# Side-chain replacements in a minibinder against 4-carboxymuconolactone decarboxylase

The target is 4-carboxymuconolactone decarboxylase from Hyphomicrobiales: MTRFETAESEWTAEQATFAQKLRGSARGKIGVPFLNLLPQPALAEKVADVGAWLRFEGTLPADIRELVTLATAAHWRSPYEWTGHARLGLAAGLEREALRTLAEGGTPDLPPDQALALAAARAILASGSLDDARFVALAGRFGREGAIELVTLCGYYSLLAMVIGTGYAEGEAPDWGDTVARSLAAEA

The starting design is a 66-residue minibinder: QSFFDKFKSKTVKLKLKSGKTKTVKVIVIPDEFGELTPMVPPEDDTKEIRQALGKLTDEEKREILQ

A model of the two together, with the target as the first chain:
């Protein structure tokens, strides 16, 4: 239970309408960030639409998309975002030890495209921008479409990390180290 | 054995934007909130394939998952 959650029996008609849209969409149910956004259902709907585009209509390769998302989760130490996207990243071919290094704040040994994307994501998260050389490299590899998509992933998952993080009462957020360890444990 | 191979997969004919079809292995990964993400093996991960994956319906994703 978070600070922003409302019992389903108390939802307004507008909140129920939004919740039903997510339950009936490709998402299949309501994630924690959207439950936290329910106090403003019109806003929640717009935030959900952006996420749907990034997930289902984006042009970045799946490993790049998930790597940038995980870099954002690690930057904010957001356990919720890390847990779901670690599985997606592993399925997209990201290496388990690279994810462990990423979660610890280190620089993992990555294939060139992944290394480029991670460096760009970290620079954006740290400063809000890219220097010219890094932008040219990023856009040269992924096009301007991929570059702006990468920027937008950083911003979008930072928005969600803040929505989720602010929703926890003091002492109720999951532990980052435990979350990372559990997410990367070998699960046959 | 790759992490992808640990998931149940289904061979799916995807209708591409070009009008062609392509048959690929697809897995569906539920997150802890039930959201369903379709994926293909990394070697099949092209822009056109990703766009076609984005058009899968909830029912199609559930059939792949089981």
């Amino acid at each position: 239970m978070t600070r922003f959650e409302t019992a389903e029996s108390e939802w307004t008609a507008e909140q129920a309408t939004f919740a039903q849209k997510l339950r009936g969409s490709a998402r299949g149910k309501i994630g924690v960030p959207f439950l936290n956004l329910l106090p403003q259902p019109a806003l929640a709907e717009k935030v959900a639409d952006v996420g749907a585009w990034l997930r289902f209509e984006g042009t970045l390769p799946a490993d790049i998309r998930e790597l940038v998302t995980l870099a954002t989760a690690a930057h904010w130490r957001s356990p919720y975002e890390w847990t779901g996207h670690a599985r997606l990243g592993l399925a997209a071919g990201l290496e388990r030890e690279a994810l462990r290094t990423l979660a610890e704040g280190g620089t993992p040994d990555l294939p060139p495209d992944q290394a480029l994307a991670l460096a760009a994501a970290r620079a954006i998260l740290a400063s809000g921008s890219l220097d010219d050389a890094r932008f040219v490299a990023l856009a040269g590899r992924f096009g301007r479409e991929g570059a702006i998509e990468l920027v937008t992933l950083c911003g979008y998952y930072s928005l969600l990390a803040m929505v989720i993080g602010t929703g926890y009462a003091e002492g109720e957020a999951p532990d980052w180290g435990d979350t990372v360890a559990r997410s990367l444990a070998a699960e046959a | 054995q790759s992490f992808f191979d640990k998931f149940k997969s289904k061979t799916v004919k995807l209708k591409l934007k070009s009008g062609k079809t392509k048959t690929v292995k697809v897995i569906v990964i539920p997150d802890e909130f039930g959201e369903l993400t379709p994926m293909v093996p990394p070697e099949d991960d092209t822009k056109e394939i990703r766009q076609a994956l984005g058009k899968l319906t909830d029912e199609e994703k559930r059939e792949i998952l089981q």

The site is largely helical, with loops along its edges. On the target, it mixes nonpolar residues such as F56, L88 and A91 with charged ones such as R27, R55 and R96. The binder meets it with loops, strands and helices.

All structures and effects on binding here come from computer prediction, not from measurement. Each candidate makes one replacement in the current lead, the best design so far, and is compared with it.

## Candidate 1: K6L

The binder's K6 sits in a loop, near the like charge of the target's R96. What happens with leucine there?

Result: The modelled interaction gets stronger, and K6L enters the current lead. L6 touches the target's A188, while binder F3 gains contact with R96 and binder R62 hydrogen-bonds to the A26 backbone. Relief of charge repulsion may contribute, along with the fit of leucine itself.

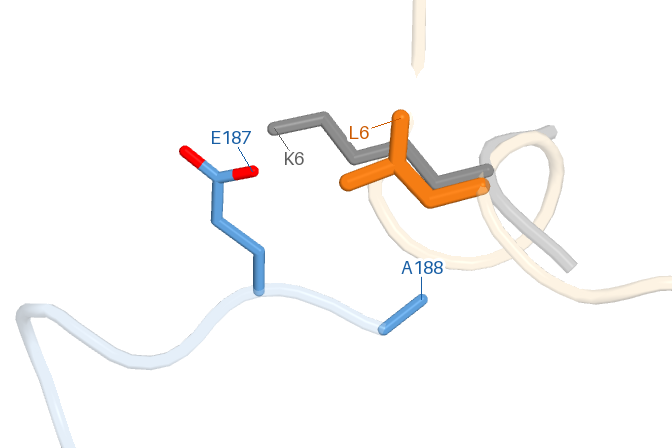
K6L beside target E187 and A188, with the old side chain gray, the new one orange and target residues blue. In every panel, a dashed line is a polar contact in that particular model; the text goes by what most predictions agree on, which may be fewer bonds.

## Candidate 2: L6E

The binder's L6 now rests against target A188. How does a negatively charged glutamate compare?

Result: This candidate ranks worse. E6 only grazes the target's R96, the pose shifts, and binder D31 loses its salt bridge to R55. Offering an opposite charge to R96 apparently does not make up for losing leucine.

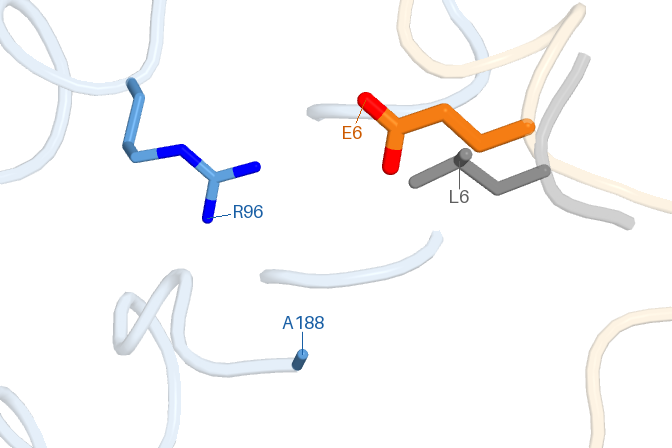
L6E with target R96 and A188.

## Candidate 3: L36N

L36, in the binder's third strand, lies against the target's loop residues A26 and R27. Can polar asparagine take its place?

Result: The replacement is predicted to impair binding, so L36 stays. N36 makes only glancing contact with the target's A26, R27 and F56. Leucine probably offers a better nonpolar surface for the alanine and the hydrocarbon stem of the arginine.

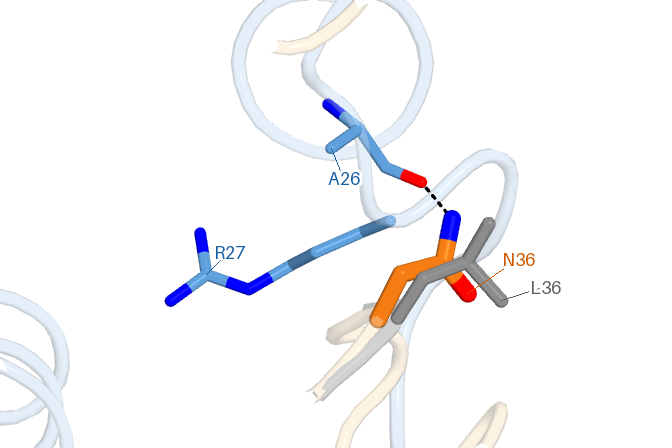
L36N with target A26 and R27.

## Candidate 4: F33I

The binder's loop residue F33 contacts target P33, F34, R55, Y156 and L160, and forms a backbone hydrogen bond with G31. What does isoleucine do here?

Result: The candidate ranks far worse and is dropped. No reliable pose emerges, so its contacts cannot be read. A plausible explanation is that this mostly hydrophobic pocket needs the reach and flat face of an aromatic ring.

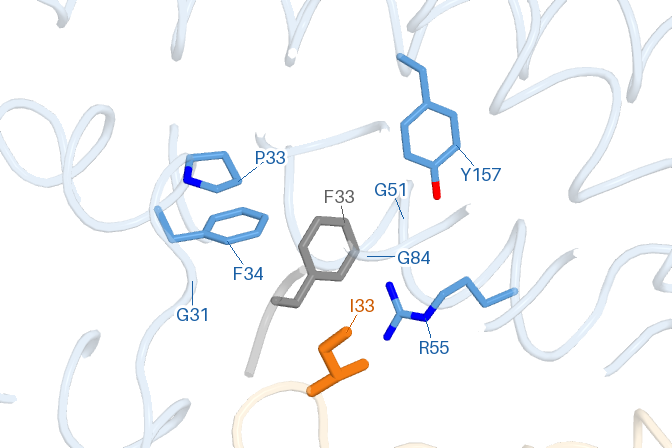
F33I, laid onto the earlier design's pose, with target residues including G31, P33, F34 and R55.

## Candidate 5: F3I

F3, in a loop near the binder's N-terminus, touches target R87, L90, A91 and R96. Is isoleucine a suitable substitute?

Result: This is expected to be a much weaker binder, and F3 remains. I3 keeps L90 and A91 but loses both arginines. The shorter, branched side chain seems unable to span the patch that the ring covers.

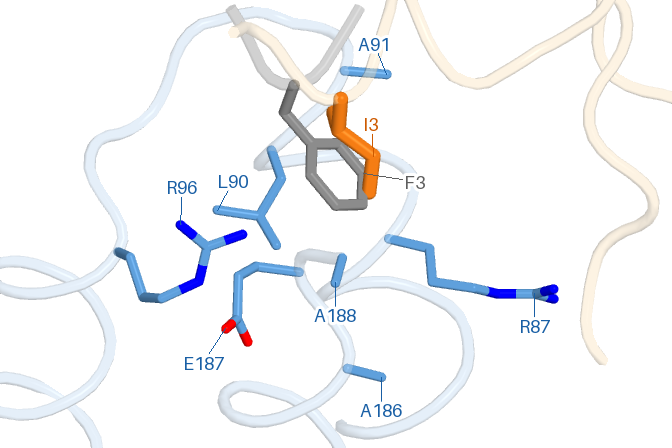
F3I with target residues including R87, L90, A91 and R96.

## Candidate 6: K47S

K47, in the binder's first helix, touches target T59 and forms a salt bridge with E145. What follows from shortening it to serine?

Result: The modelled interaction gets weaker, so the current lead keeps K47. S47 has no consistent contact with the target, and binder D58 and R62 lose their contacts with A26. Lysine's length and charge both probably matter.

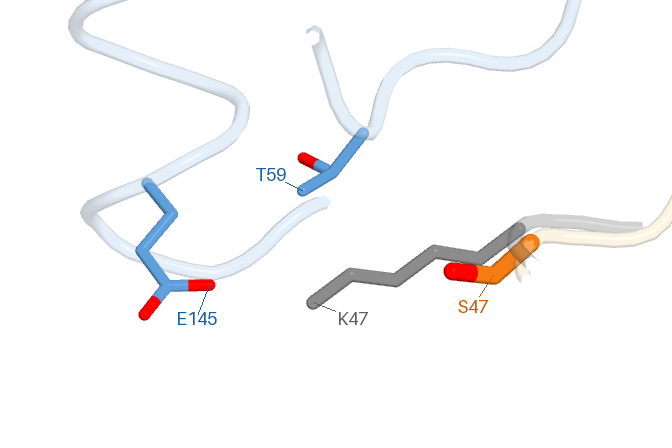
K47S with target T59 and E145.

## Candidate 7: F3Q

The binder's F3 ring spans target L90 and A91 and the arginines R87 and R96. How does glutamine, which can form hydrogen bonds, fare there?

Result: It ranks worse than the current lead. Q3 touches L90 and hydrogen-bonds to R96, but gives up R87 and A91. The new bond may offset only part of the lost ring contact.

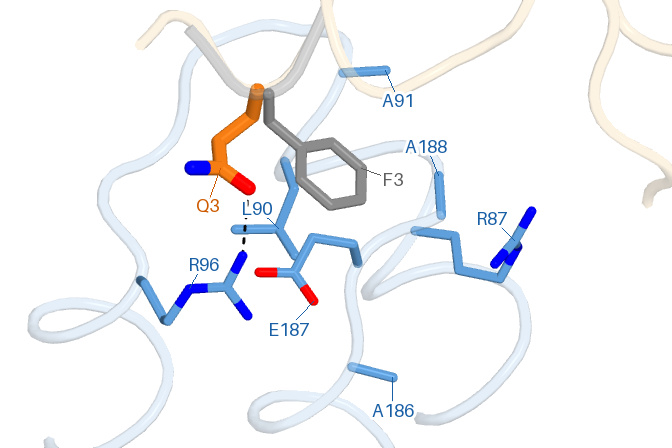
F3Q with target residues including R87, L90, A91 and R96.

## Candidate 8: F33Y

The binder's F33 sits among target P33, F34, R55, Y156 and L160, with its backbone bonded to G31. What does adding a hydroxyl to the ring do?

Result: F33Y is predicted to improve binding and joins K6L in the current lead. Y33 keeps P33, F34, R55 and L160, and forms hydrogen bonds with the target's E81 and H85, though the G31 bond and Y156 contact drop away. Tyrosine likely preserves the aromatic fit while engaging the pocket's polar side.

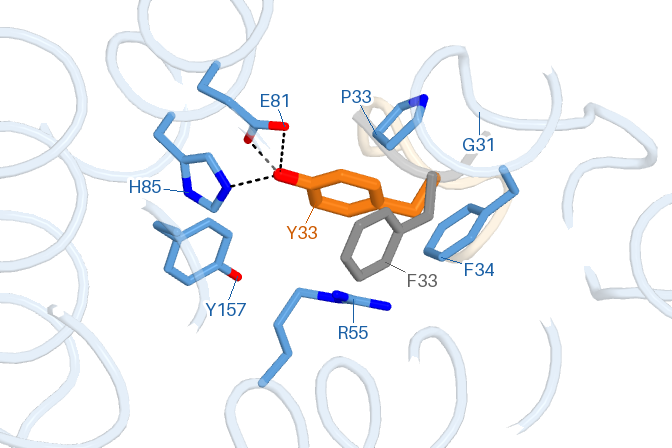
F33Y with target residues including P33, F34, R55, E81 and H85.

## Candidate 9: L6M

The binder's L6 contacts A188 at the end of the target chain. Does the more flexible methionine serve the same purpose?

Result: The candidate is expected to be a weaker binder, and leucine stays. M6 touches the target's E187 instead of A188. Hydrophobicity alone seems insufficient, although these contacts do not fully explain the preference.

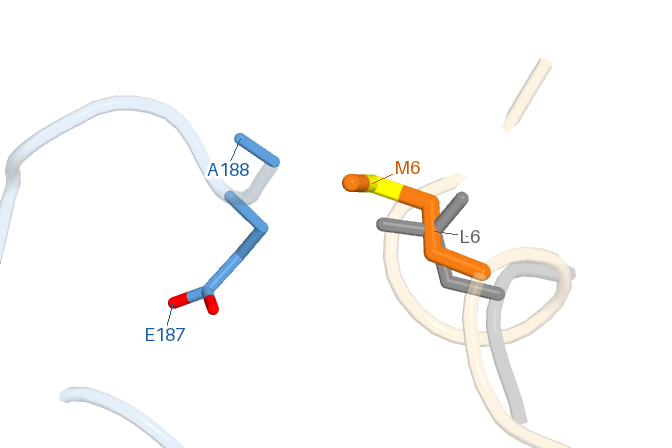
L6M with target E187 and A188.

## Candidate 10: E32D

The binder's loop residue E32 lies against target Y80 and G84 and has a backbone hydrogen bond with Y80. What if aspartate holds the same charge on a shorter side chain?

Result: The modelled interaction gets much weaker, so E32 is retained. D32 merely brushes the target's T83, and neighboring binder Y33 loses F34 and R55. Glutamate's extra methylene may help seat the whole loop.

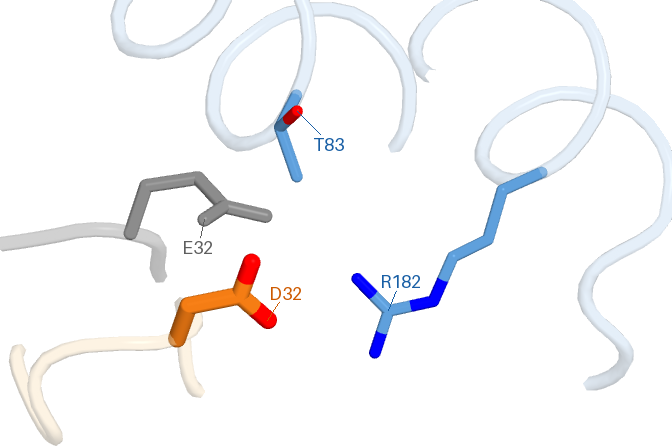
E32D, with the old binder laid onto the new pose, near target T83 and R182.

## Candidate 11: E35Y

In the current lead, E35 on the third strand touches the target's F56. How does tyrosine behave in this position?

Result: It ranks better, and E35Y is carried forward with K6L and F33Y. Y35 contacts both A52 and F56, a nonpolar surface that probably suits a ring better than a carboxylate. Binder T37 gains a hydrogen bond to target R55. Binder Y33 picks up Y80 but loses its hydrogen bonds to E81 and H85, so those appear dispensable here.

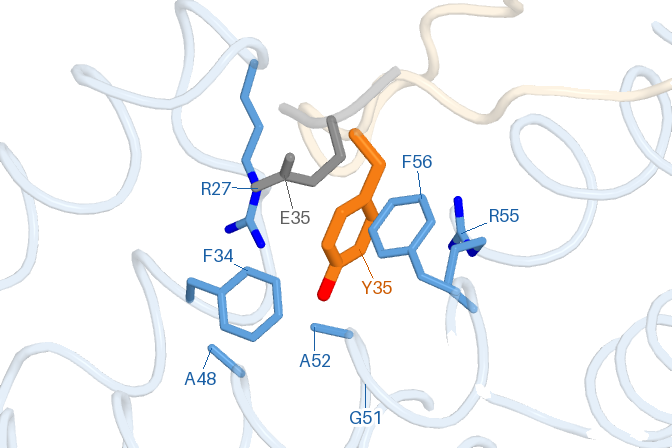
E35Y with target residues including A52, R55 and F56.

## Candidate 12: F3P

The binder's F3 still covers target R87, L90, A91 and R96. What is the effect of proline's small, rigid ring?

Result: Binding is predicted to be greatly impaired, and the current lead stands. P3 retains only L90. Like isoleucine and glutamine, proline covers less of the patch, and it may also constrain the loop.

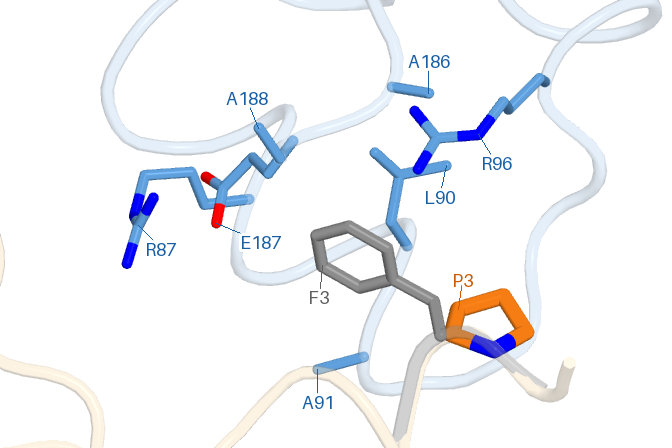
F3P with target residues including R87, L90, A91 and R96.

## Candidate 13: F4Y

The binder's loop residue F4 only skims target A91. Does a hydroxyl on this ring make a difference?

Result: The candidate ranks worse, so F4 is kept. Y4 has the same marginal contact with A91, and the interface offers no clear explanation.

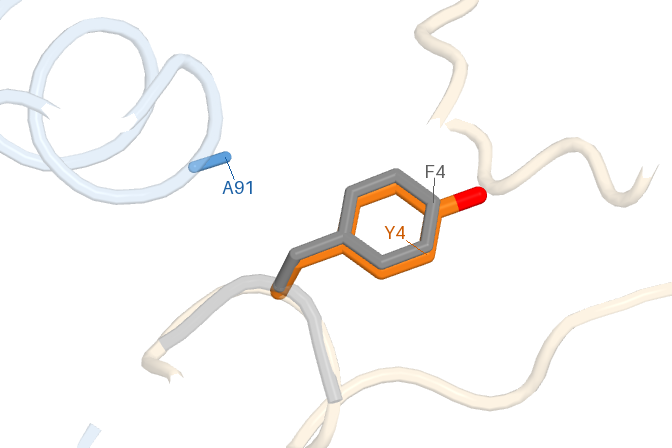
F4Y with target A91.

## Candidate 14: T37V

T37, on the binder's third strand, touches target R55 and L88 and hydrogen-bonds to R55. What happens with valine, similar in shape but without the hydroxyl?

Result: The modelled interaction is about as strong as before, and T37 stays. V37 keeps L88 and loses R55, suggesting that the hydrogen bond adds little net benefit.

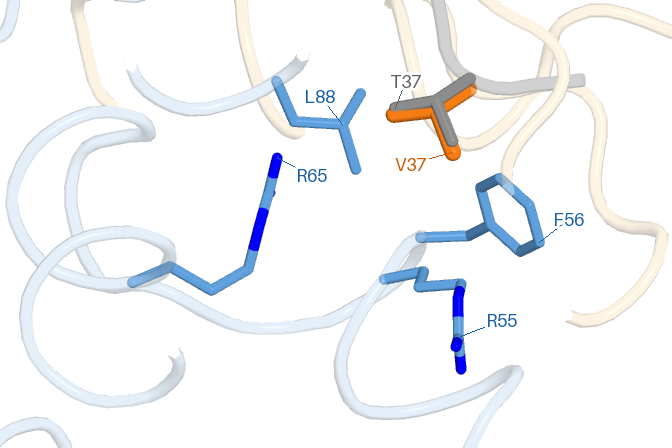
T37V with target R55, F56, R65 and L88.

## Candidate 15: D44N

The binder's loop residue D44 has no persistent contact with the target. Does removing its charge with asparagine matter?

Result: Predicted binding is essentially unchanged, as is the current lead. N44 also stays clear of the target, which probably explains the indifference.

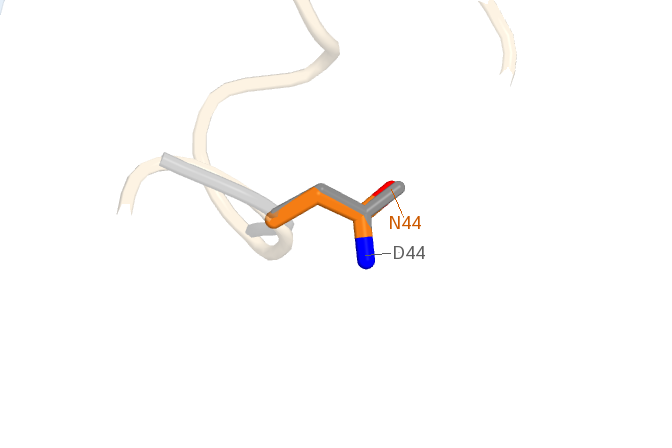
D44N, with no target residue close enough to be drawn.

## Candidate 16: D45H

Next along the binder's loop, D45 hydrogen-bonds to the backbone of target A62, close to the like charge of D63. How does histidine compare?

Result: It ranks far worse and is rejected. The prediction yields no trustworthy pose, leaving the cause uncertain. A compact carboxylate is well suited to accepting a backbone hydrogen bond, and that may outweigh any repulsion from D63.

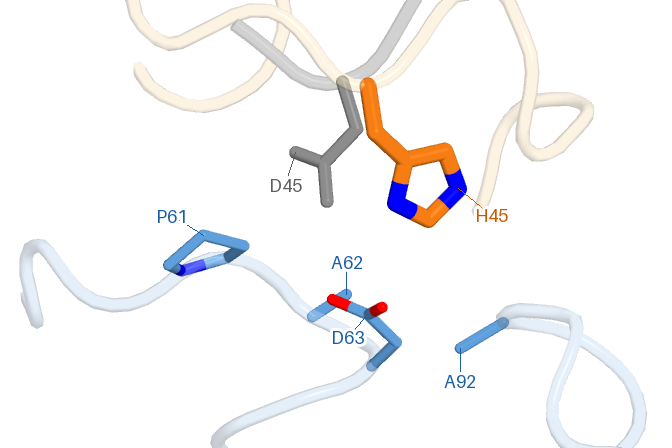
D45H with target P61, A62, D63 and A92.

## Candidate 17: T37I

The binder's T37 contacts target L88 and R55, with a hydrogen bond to the latter. What does the larger, nonpolar isoleucine bring?

Result: The two designs rank about the same, so threonine remains. I37 touches the target's R55, F56 and L88 without the hydrogen bond. Together with valine, this suggests a position tolerant of different beta-branched side chains.

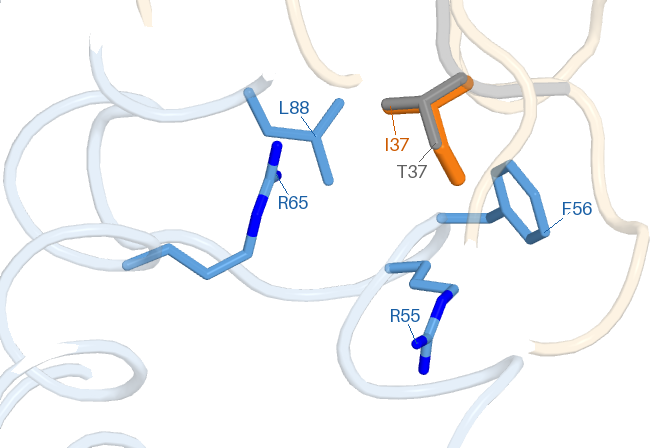
T37I with target R55, F56, R65 and L88.

## The final design

The best design overall is candidate 11, carrying K6L, F33Y and E35Y: QSFFDLFKSKTVKLKLKSGKTKTVKVIVIPDEYGYLTPMVPPEDDTKEIRQALGKLTDEEKREILQ

It ranks far better than the starting design, and its interface is predicted with confidence.

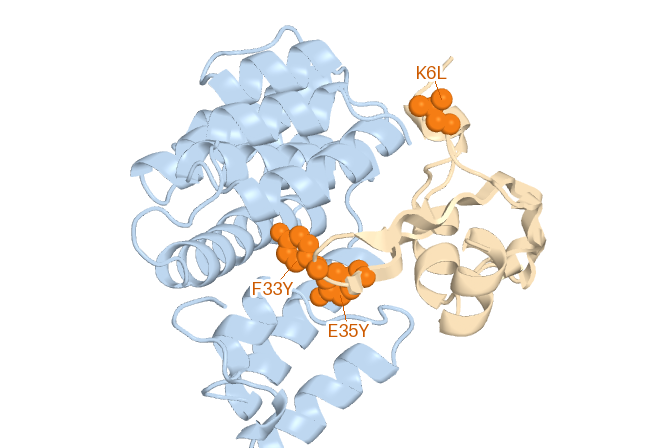
The final complex, with the target pale blue, the binder pale orange and the side chains that differ from the start as orange spheres.

## What this target wants from a binder

The predictions favor aromatic rings on separate patches of the target. Binder position 3 does best with phenylalanine across R87, L90, A91 and R96. Position 33 prefers tyrosine among P33, F34, Y80, H85, Y157 and L160, and position 35 favors tyrosine over glutamate against A52 and F56. Leucine is the preferred residue tested at position 6, beside target A188, and at position 36, beside A26.

Among the binder's charged residues, the predictions favor keeping E32 against target Y80 and G84, D45 at the A62 backbone, and K47 near T59. Binder I29, P38 and M39 contact the target's L88, F56 and A91 region, while D31 pairs with R55 and R50 bonds to the T59 and L60 backbone, but their importance is untested.

There is room for threonine, valine or isoleucine at binder position 37, and for aspartate or asparagine at 44. The largest predicted penalties come from trading the rings at 3 and 33 for smaller nonpolar side chains, shortening E32, and replacing D45 with histidine. The predictions also argue against lysine, glutamate or methionine at 6, glutamine at 3, tyrosine at 4, asparagine at 36 and serine at 47.